# Mutating an antibody Fv against a Longimicrobium antitoxin

The target is the antitoxin Xre/MbcA/ParS toxin-binding domain-containing protein from Longimicrobium sp.

Target sequence: MMSLVQTERRAAADVIDWAHSALALNYGEIGVALKTTERTVRRWRTCKFTPRGAARDRLETLRELRHLLTAVFGTETAAAEWLHSSVPALRGRTPASLLRTGAIESVIELLATIESGAYV

Starting Fv, with heavy and light chains each numbered sequentially: VH: QVQLQQSGPEDVKPGASVKISCKASGYDEDDDLYSFNWVKQSPGKGLEWLAHILGYEFTSYNPSLKSRATLTVDKSSSTVYLELRSLTSEDSSVYYCARRDLLSSIFGLEYWGQGTTVTVSS VL: DIVMTQTPSSLPVSLGDQASISCRSSQSSLNFYFQNRVEWYLQKPGQSPKLLIYKVSNRASGVPDRFSGSGSGTDFTLKISRVEAEDLGIYYCFQRLLGPLTFGAGTKLELK

Computed backbone of the complex, before any changes:
Amino acid sequence: MMSLVQTERRAAADVIDWAHSALALNYGEIGVALKTTERTVRRWRTCKFTPRGAARDRLETLRELRHLLTAVFGTETAAAEWLHSSVPALRGRTPASLLRTGAIESVIELLATIESGAYV
Amino acid sequence: QVQLQQSGPEDVKPGASVKISCKASGYDEDDDLYSFNWVKQSPGKGLEWLAHILGYEFTSYNPSLKSRATLTVDKSSSTVYLELRSLTSEDSSVYYCARRDLLSSIFGLEYWGQGTTVTVSS
Amino acid sequence: DIVMTQTPSSLPVSLGDQASISCRSSQSSLNFYFQNRVEWYLQKPGQSPKLLIYKVSNRASGVPDRFSGSGSGTDFTLKISRVEAEDLGIYYCFQRLLGPLTFGAGTKLELK
């Protein structure tokens, strides 16, 4: 049975791996999104270091995004397609471009607007 | 410092149309993502959300408007317009515009216009 | 449409009192991550509404820490730990849980 510390380290590594594979972000871009360095991101993947402070909060926000994408699109493939498609509301930018600048919450709000019916 | 400046008061007859404006001024980046919202306040009553436009393209309307409203945008002047048609005395209200910035760290209606009074009388 | 039932409609207080305003939504969002899209606004006489709280519990810029928001599911609360004269006015909750977006009917915070 994993301790609370080991569970937290595993969760951080899992969401980083998801961002790398499912969102097609390199570890430098993940570092920007988490307001940390690529070196720190790679260290968290080892499950030997516990994220703290603002980086922990941003990891939780990224985990929220993962769950929301699954809820809205049903599959990772559909979510990835949307993330890398031009969106008219973003004036031709992609939602992934917002993630690369660290605007995770902005992508969540965009999804919430699409899902909540505020667009009706 | 963002300010939302609304057009002035309107006195109109039943059955007419009105088009009121909301102009954003102050320092803004063109690449920001904004949701402009219109909110109605009837005399002695509370607030009613009417409509919004997201990113100058996606509109949503409260069904209570019964298709009598249209939002349009002039991107070059950063001005959003609400047109209300087939007015009745029940449309006499103060109309506020309010803006949400989806790229900011604050996700509420942070900026409000001063309100536009519309009076519908015979 | 979601109805935001706001209680009480009028809340007489003395300065320095704690105040609590309740807002109950008629439905919750089916999506877990949309369940926190509730905001609170204050409108003083002759003024436009002003954002106080977003995402249930986050204070907007410049809002004093005597204001706190809480809630989950369908039940949301705004608390003022020590009411000051500048806090008087009408408080509205606002939901972006489901369209169309709706305000509560308002709570007038006023002196006894």

All structures and outcomes here are model predictions, and none has been tested experimentally.

## Variant 1: heavy E57N + light R96N

What heavy E57N + light R96N produces is weaker predicted binding than the starting design, our first reference. There, heavy E57 rests on target P88, and light R96 forms a salt bridge with target E109. The variant cannot be placed reliably on the target. Asparagine lacks the charge for that bridge, a plausible cost, but either mutation could be responsible.

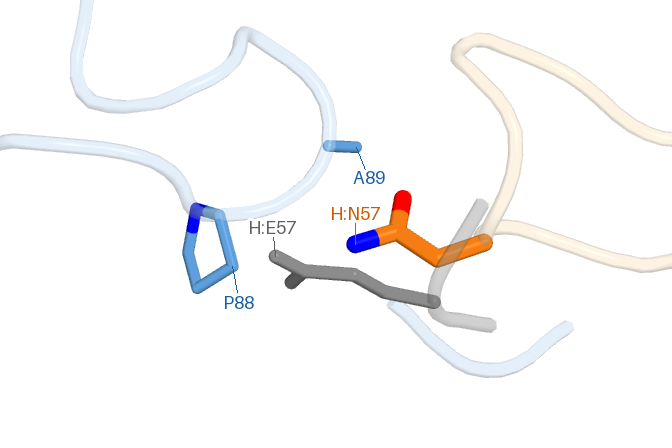
Heavy E57N near target P88 and A89, with the old side chain gray, the new one orange and target residues blue. Each close-up shows one of several predicted models, with close polar atoms joined by dashes; only those that persist from model to model count as bonds in the text.

## Variant 2: heavy L103N

With heavy L103N, the direction of predicted binding is downward. Heavy L103, in CDR-H3, lies against target L98. The variant's placement is uncertain, but a polar amide is probably a poor substitute in this hydrophobic pairing.

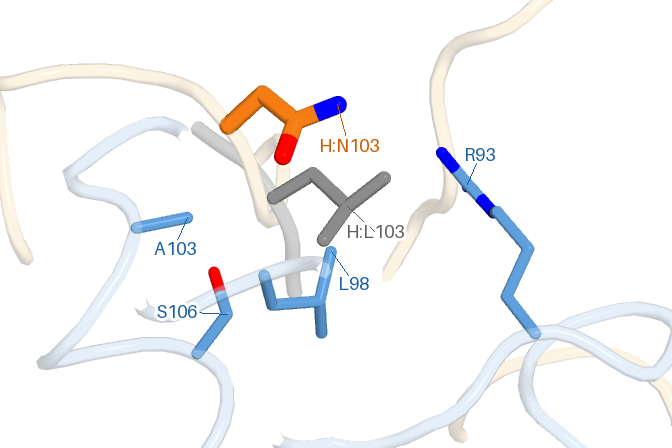
Heavy L103N with target R93, L98, A103 and S106.

## Variant 3: heavy D32V + F58Y

Heavy D32V + F58Y takes predicted binding far above the reference. Heavy position 32 only grazes target R93 before and after. Heavy F58 contacts target P88 and A89, whereas the tyrosine contacts A89 and I114. The binder shifts, and heavy L33 leaves target L90.

Reaching hydrophobic I114 may help, as may removing the aspartate's charge, but the two effects cannot be separated. This variant becomes the reference.

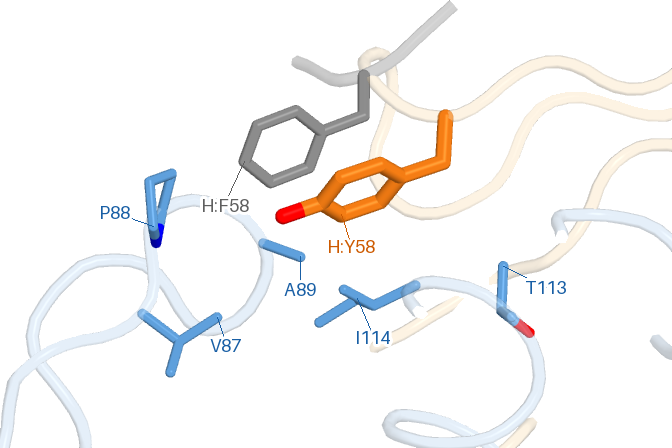
Heavy F58Y with target P88, A89, T113 and I114.

## Variant 4: light F32P + G99P

For predicted binding, light F32P + G99P is very harmful. Light F32 lies against target E64 and H67, while its replacement makes no lasting contact. Light G99 brushes target A118 and Y119, and proline settles onto A118.

As the binder shifts, light F34 gains target L68, but heavy Y58 loses target I114 and light K55 loses its salt bridge to target E105. Proline restricts the backbone, so either mutation may distort its loop.

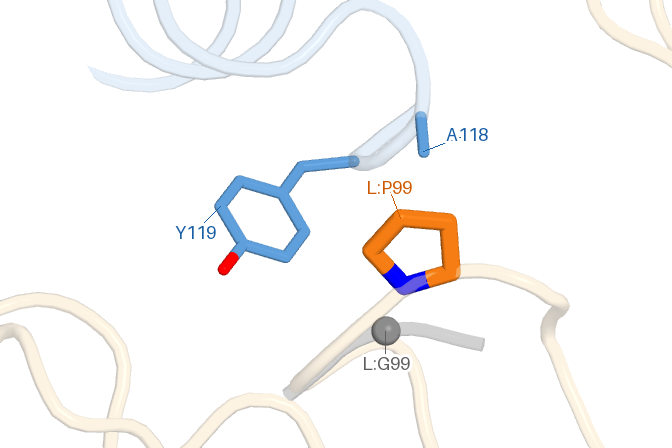
Light G99P beside target A118 and Y119.

## Variant 5: heavy V32W + light K55Y

Heavy V32W + light K55Y produces essentially unaltered predicted binding. Where valine skims target R93, tryptophan covers L90, R91, R93 and L98. Light Y55 trades the salt bridge to target E105 for packing and a hydrogen bond with E109.

In the shifted complex, heavy L33 and L102 gain target L90 and L110, while heavy L103 and F107 lose target L98 and S106, respectively. Gains and losses may cancel, and neither mutation is kept.

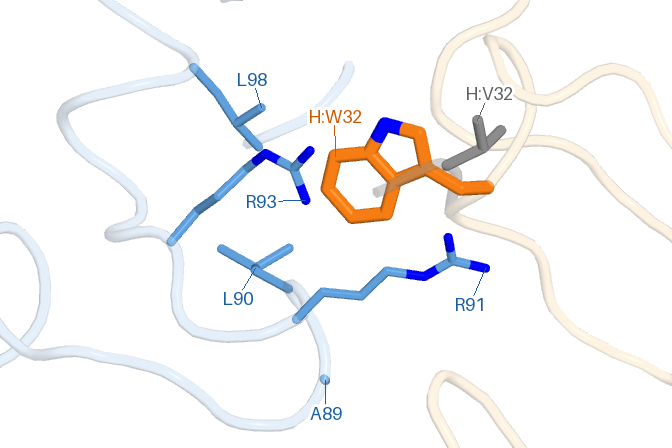
Heavy V32W with target L90, R91, R93 and L98.

## Variant 6: light F32G + K55R

For light F32G + K55R, the binding prediction points downward. Glycine gives up the ring's contacts with target E64 and H67. Arginine, although still positive, hardly reaches target E105. The binder moves, and heavy F107 loses target S106. Since variant 5 loses the E105 bridge without a net penalty, the missing ring seems the likelier cause.

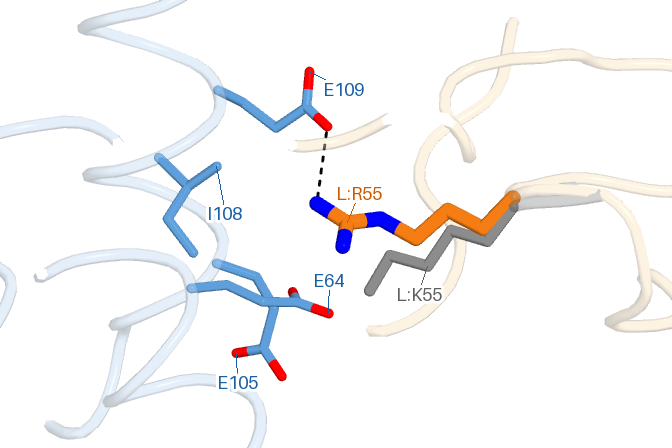
Light K55R near target E105, I108 and E109, with the old binder overlaid on the new pose.

## Variant 7: heavy E57L

Heavy E57L puts predicted binding far below the reference. Both side chains sit against target P88, and heavy D31 even gains a salt bridge to target R93. The contacts do not explain this loss.

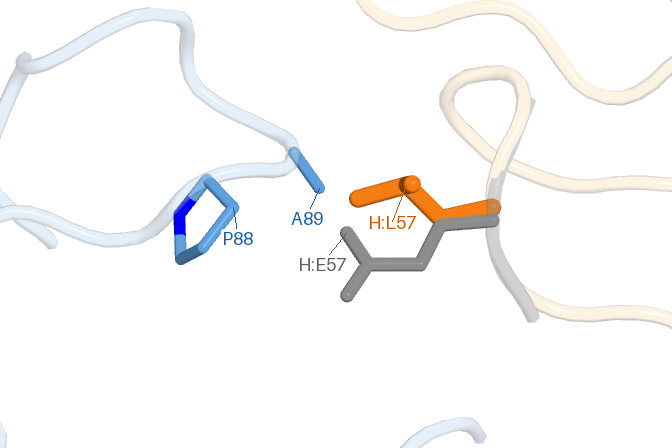
Heavy E57L beside target P88 and A89.

## Variant 8: light N31F

For predicted binding, light N31F is beneficial. The asparagine in CDR-L1 has no stable target partner, whereas phenylalanine nestles against target H67, L68 and Y119. A nonpolar ring plausibly suits this aromatic and aliphatic patch.

Light Y33 also gains packing with target I108 and a hydrogen bond to E109, and heavy L33 regains target L90. Light K55 loses its bridge to target E105. This variant becomes the reference.

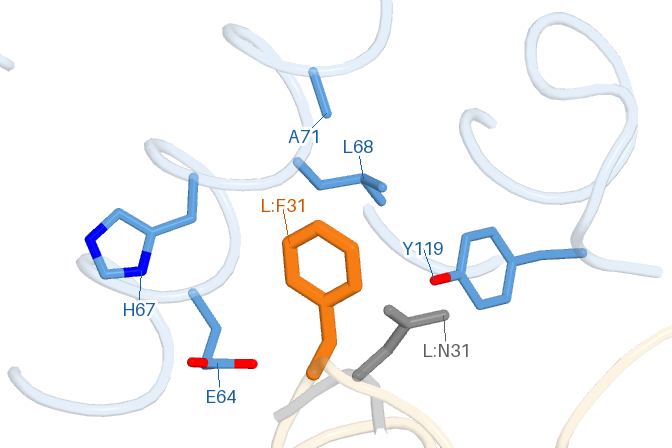
Light N31F with target H67, L68 and Y119.

## Variant 9: heavy L102I + light F31Y

What heavy L102I + light F31Y yields is weaker predicted binding. Isoleucine preserves the backbone hydrogen bond to target S106 and the packing against E109. Light Y31 keeps target L68 but loses H67 and Y119, suggesting that its hydroxyl fits poorly, though the mutations are not tested separately.

Heavy L33 also loses target L90, light F34 loses target L68, and light R37 loses its hydrogen bond to the target V120 backbone.

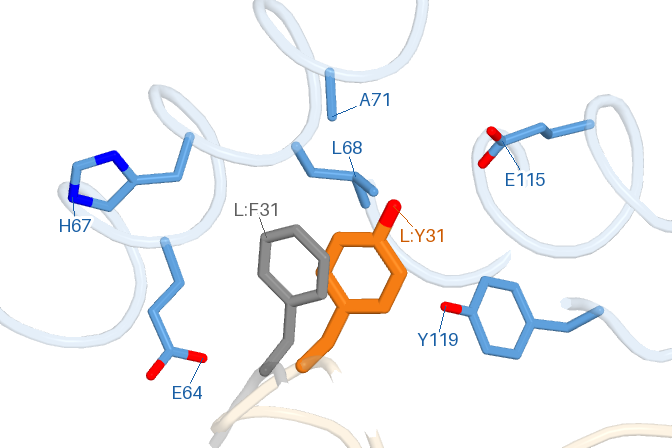
Light F31Y with target H67, L68, E115 and Y119.

## Variant 10: heavy F107L + light F32P

With heavy F107L + light F32P, predicted binding heads sharply downward. Heavy F107 spans target E105, S106 and E109, while the smaller leucine reaches only E109. Light P32 still touches target E64 but loses the backbone hydrogen bond to it, consistent with proline's missing amide hydrogen. Either loss may matter.

Heavy W49 and light R37 also lose contacts with target V120, although heavy D30 gains a backbone hydrogen bond to target R91.

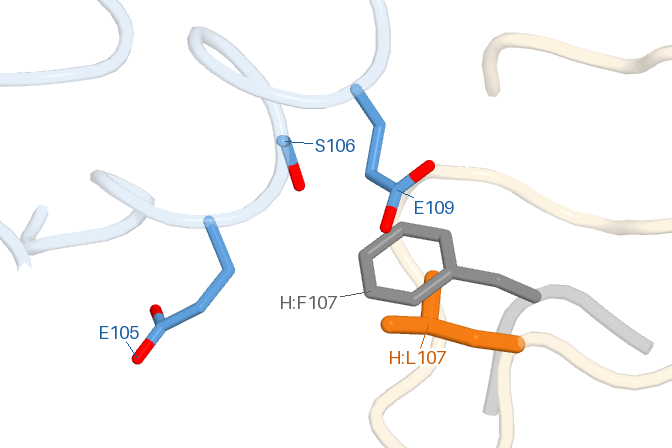
Heavy F107L with target E105, S106 and E109.

## Variant 11: heavy Y56V + light F34L

Heavy Y56V + light F34L lowers predicted binding relative to the reference. Valine loses a marginal contact with target R91. Light F34 fits against target L68, I108, A112 and Y119, whereas leucine merely grazes A112.

Heavy E57 gains a hydrogen bond to the target A89 backbone, but heavy W49 loses target V120, and light F31 loses target H67 and Y119. The two light-chain rings may support each other.

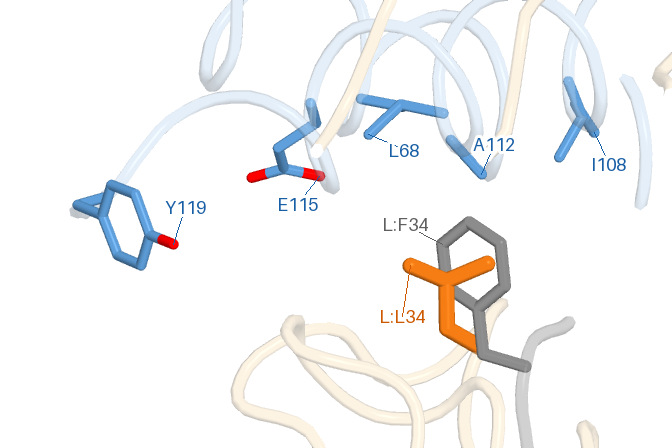
Light F34L with target L68, I108, A112 and Y119.

## Variant 12: heavy S60G + light R96Y

For predicted binding, heavy S60G + light R96Y is highly damaging. Heavy position 60 exchanges a faint contact with target V120 for one with G117. Light Y96 hydrogen-bonds to target E109 in place of the salt bridge. Heavy W49, L103 and F107 lose target V120, L98 and S106, respectively. As in variant 1, the lost positive charge is a reasonable suspect.

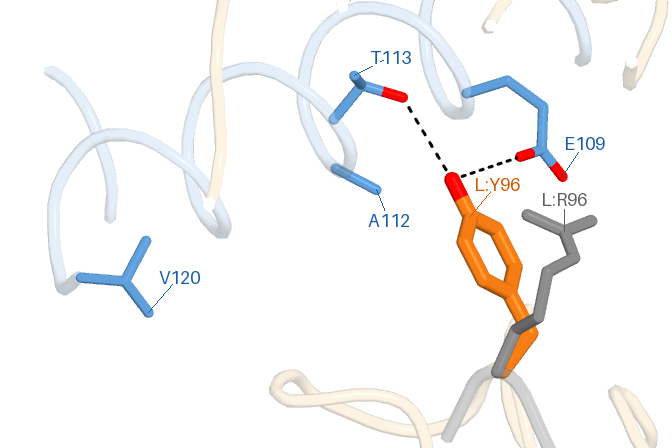
Light R96Y with target E109, A112, T113 and V120.

## Variant 13: heavy L54T

Heavy L54T produces much weaker predicted binding. The leucine in CDR-H2 leans on target T113. The variant has no dependable modelled position, so we can only infer that shorter, more polar threonine fills this space poorly.

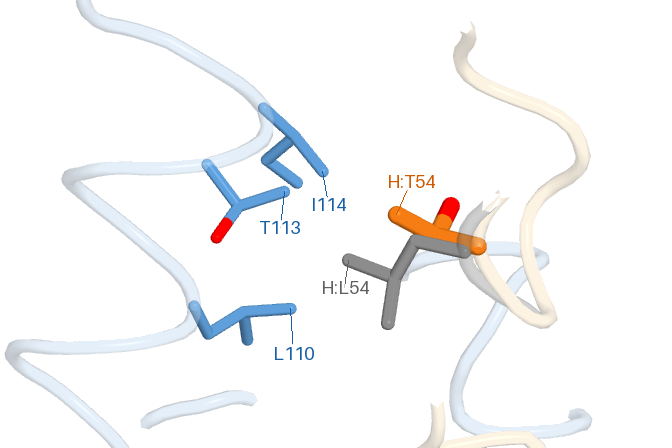
Heavy L54T near target L110, T113 and I114, with the variant overlaid on the earlier design's pose.

## Variant 14: heavy D30N + light N36K

With heavy D30N + light N36K, the direction of predicted binding is upward. Heavy D30 has no persistent target contact in the reference, and asparagine just brushes target R93. Light position 36 has none before or after.

The contacts do not explain the gain. Both mutations make the binder more positive, which might suit a site containing target E64, E105 and E109. Both are kept.

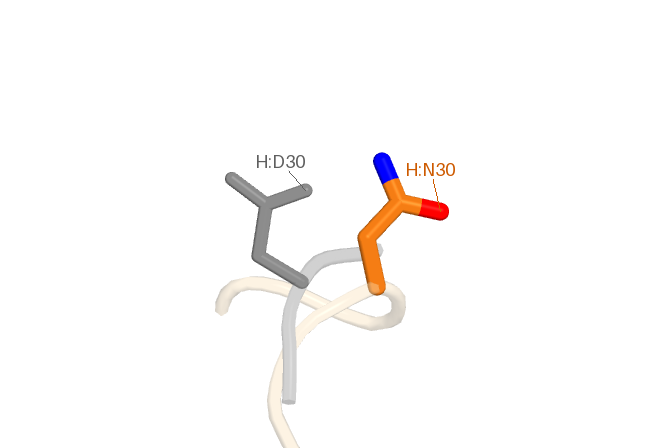
Heavy D30N, with no target residue close enough to be drawn.

## The final design: heavy D30N + D32V + F58Y, light N31F + N36K

Variant 14 is the best design overall, with a confidently modelled interface and far better predicted binding than the start.

Final sequence: VH: QVQLQQSGPEDVKPGASVKISCKASGYDENDVLYSFNWVKQSPGKGLEWLAHILGYEYTSYNPSLKSRATLTVDKSSSTVYLELRSLTSEDSSVYYCARRDLLSSIFGLEYWGQGTTVTVSS VL: DIVMTQTPSSLPVSLGDQASISCRSSQSSLFFYFQKRVEWYLQKPGQSPKLLIYKVSNRASGVPDRFSGSGSGTDFTLKISRVEAEDLGIYYCFQRLLGPLTFGAGTKLELK

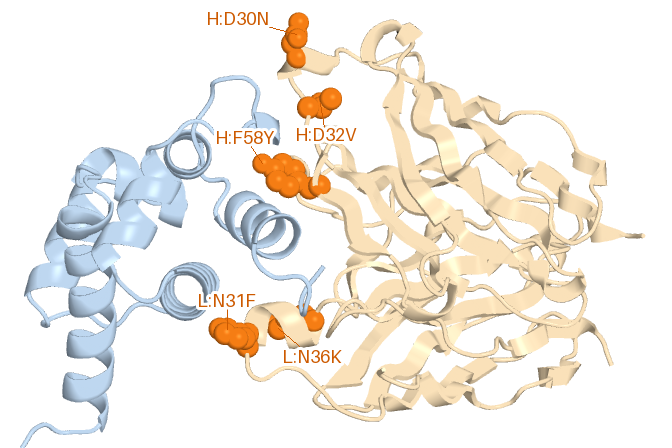
The final complex, with the target pale blue, the binder pale orange and side chains that differ from the start as orange spheres.

## What this target wants from a binder

The predictions favor an aromatic CDR-L1. Light F31 and F34 share target L68 and Y119, light F32 hydrogen-bonds through its backbone to target E64, and light Y33 reaches target I108 and E109. They also favor positive partners for E109, supplied by light R37 and R96.

On the heavy chain, they favor leucines at 54 and 103, against target T113 and L98, and glutamate at 57, beside target P88. With less certainty, because the evidence comes from paired mutations, they favor heavy Y58 against target A89 and I114, heavy F107 across target E105, S106 and E109, and a less acidic CDR-H1.

The predictions argue against small polar replacements for those two leucines, leucine at heavy 57, prolines at the tested light-chain positions, shrinking the interface rings and neutralizing light R96. Extra contacts alone do not ensure better predicted binding, so judge each mutation by what the whole interface gains and loses.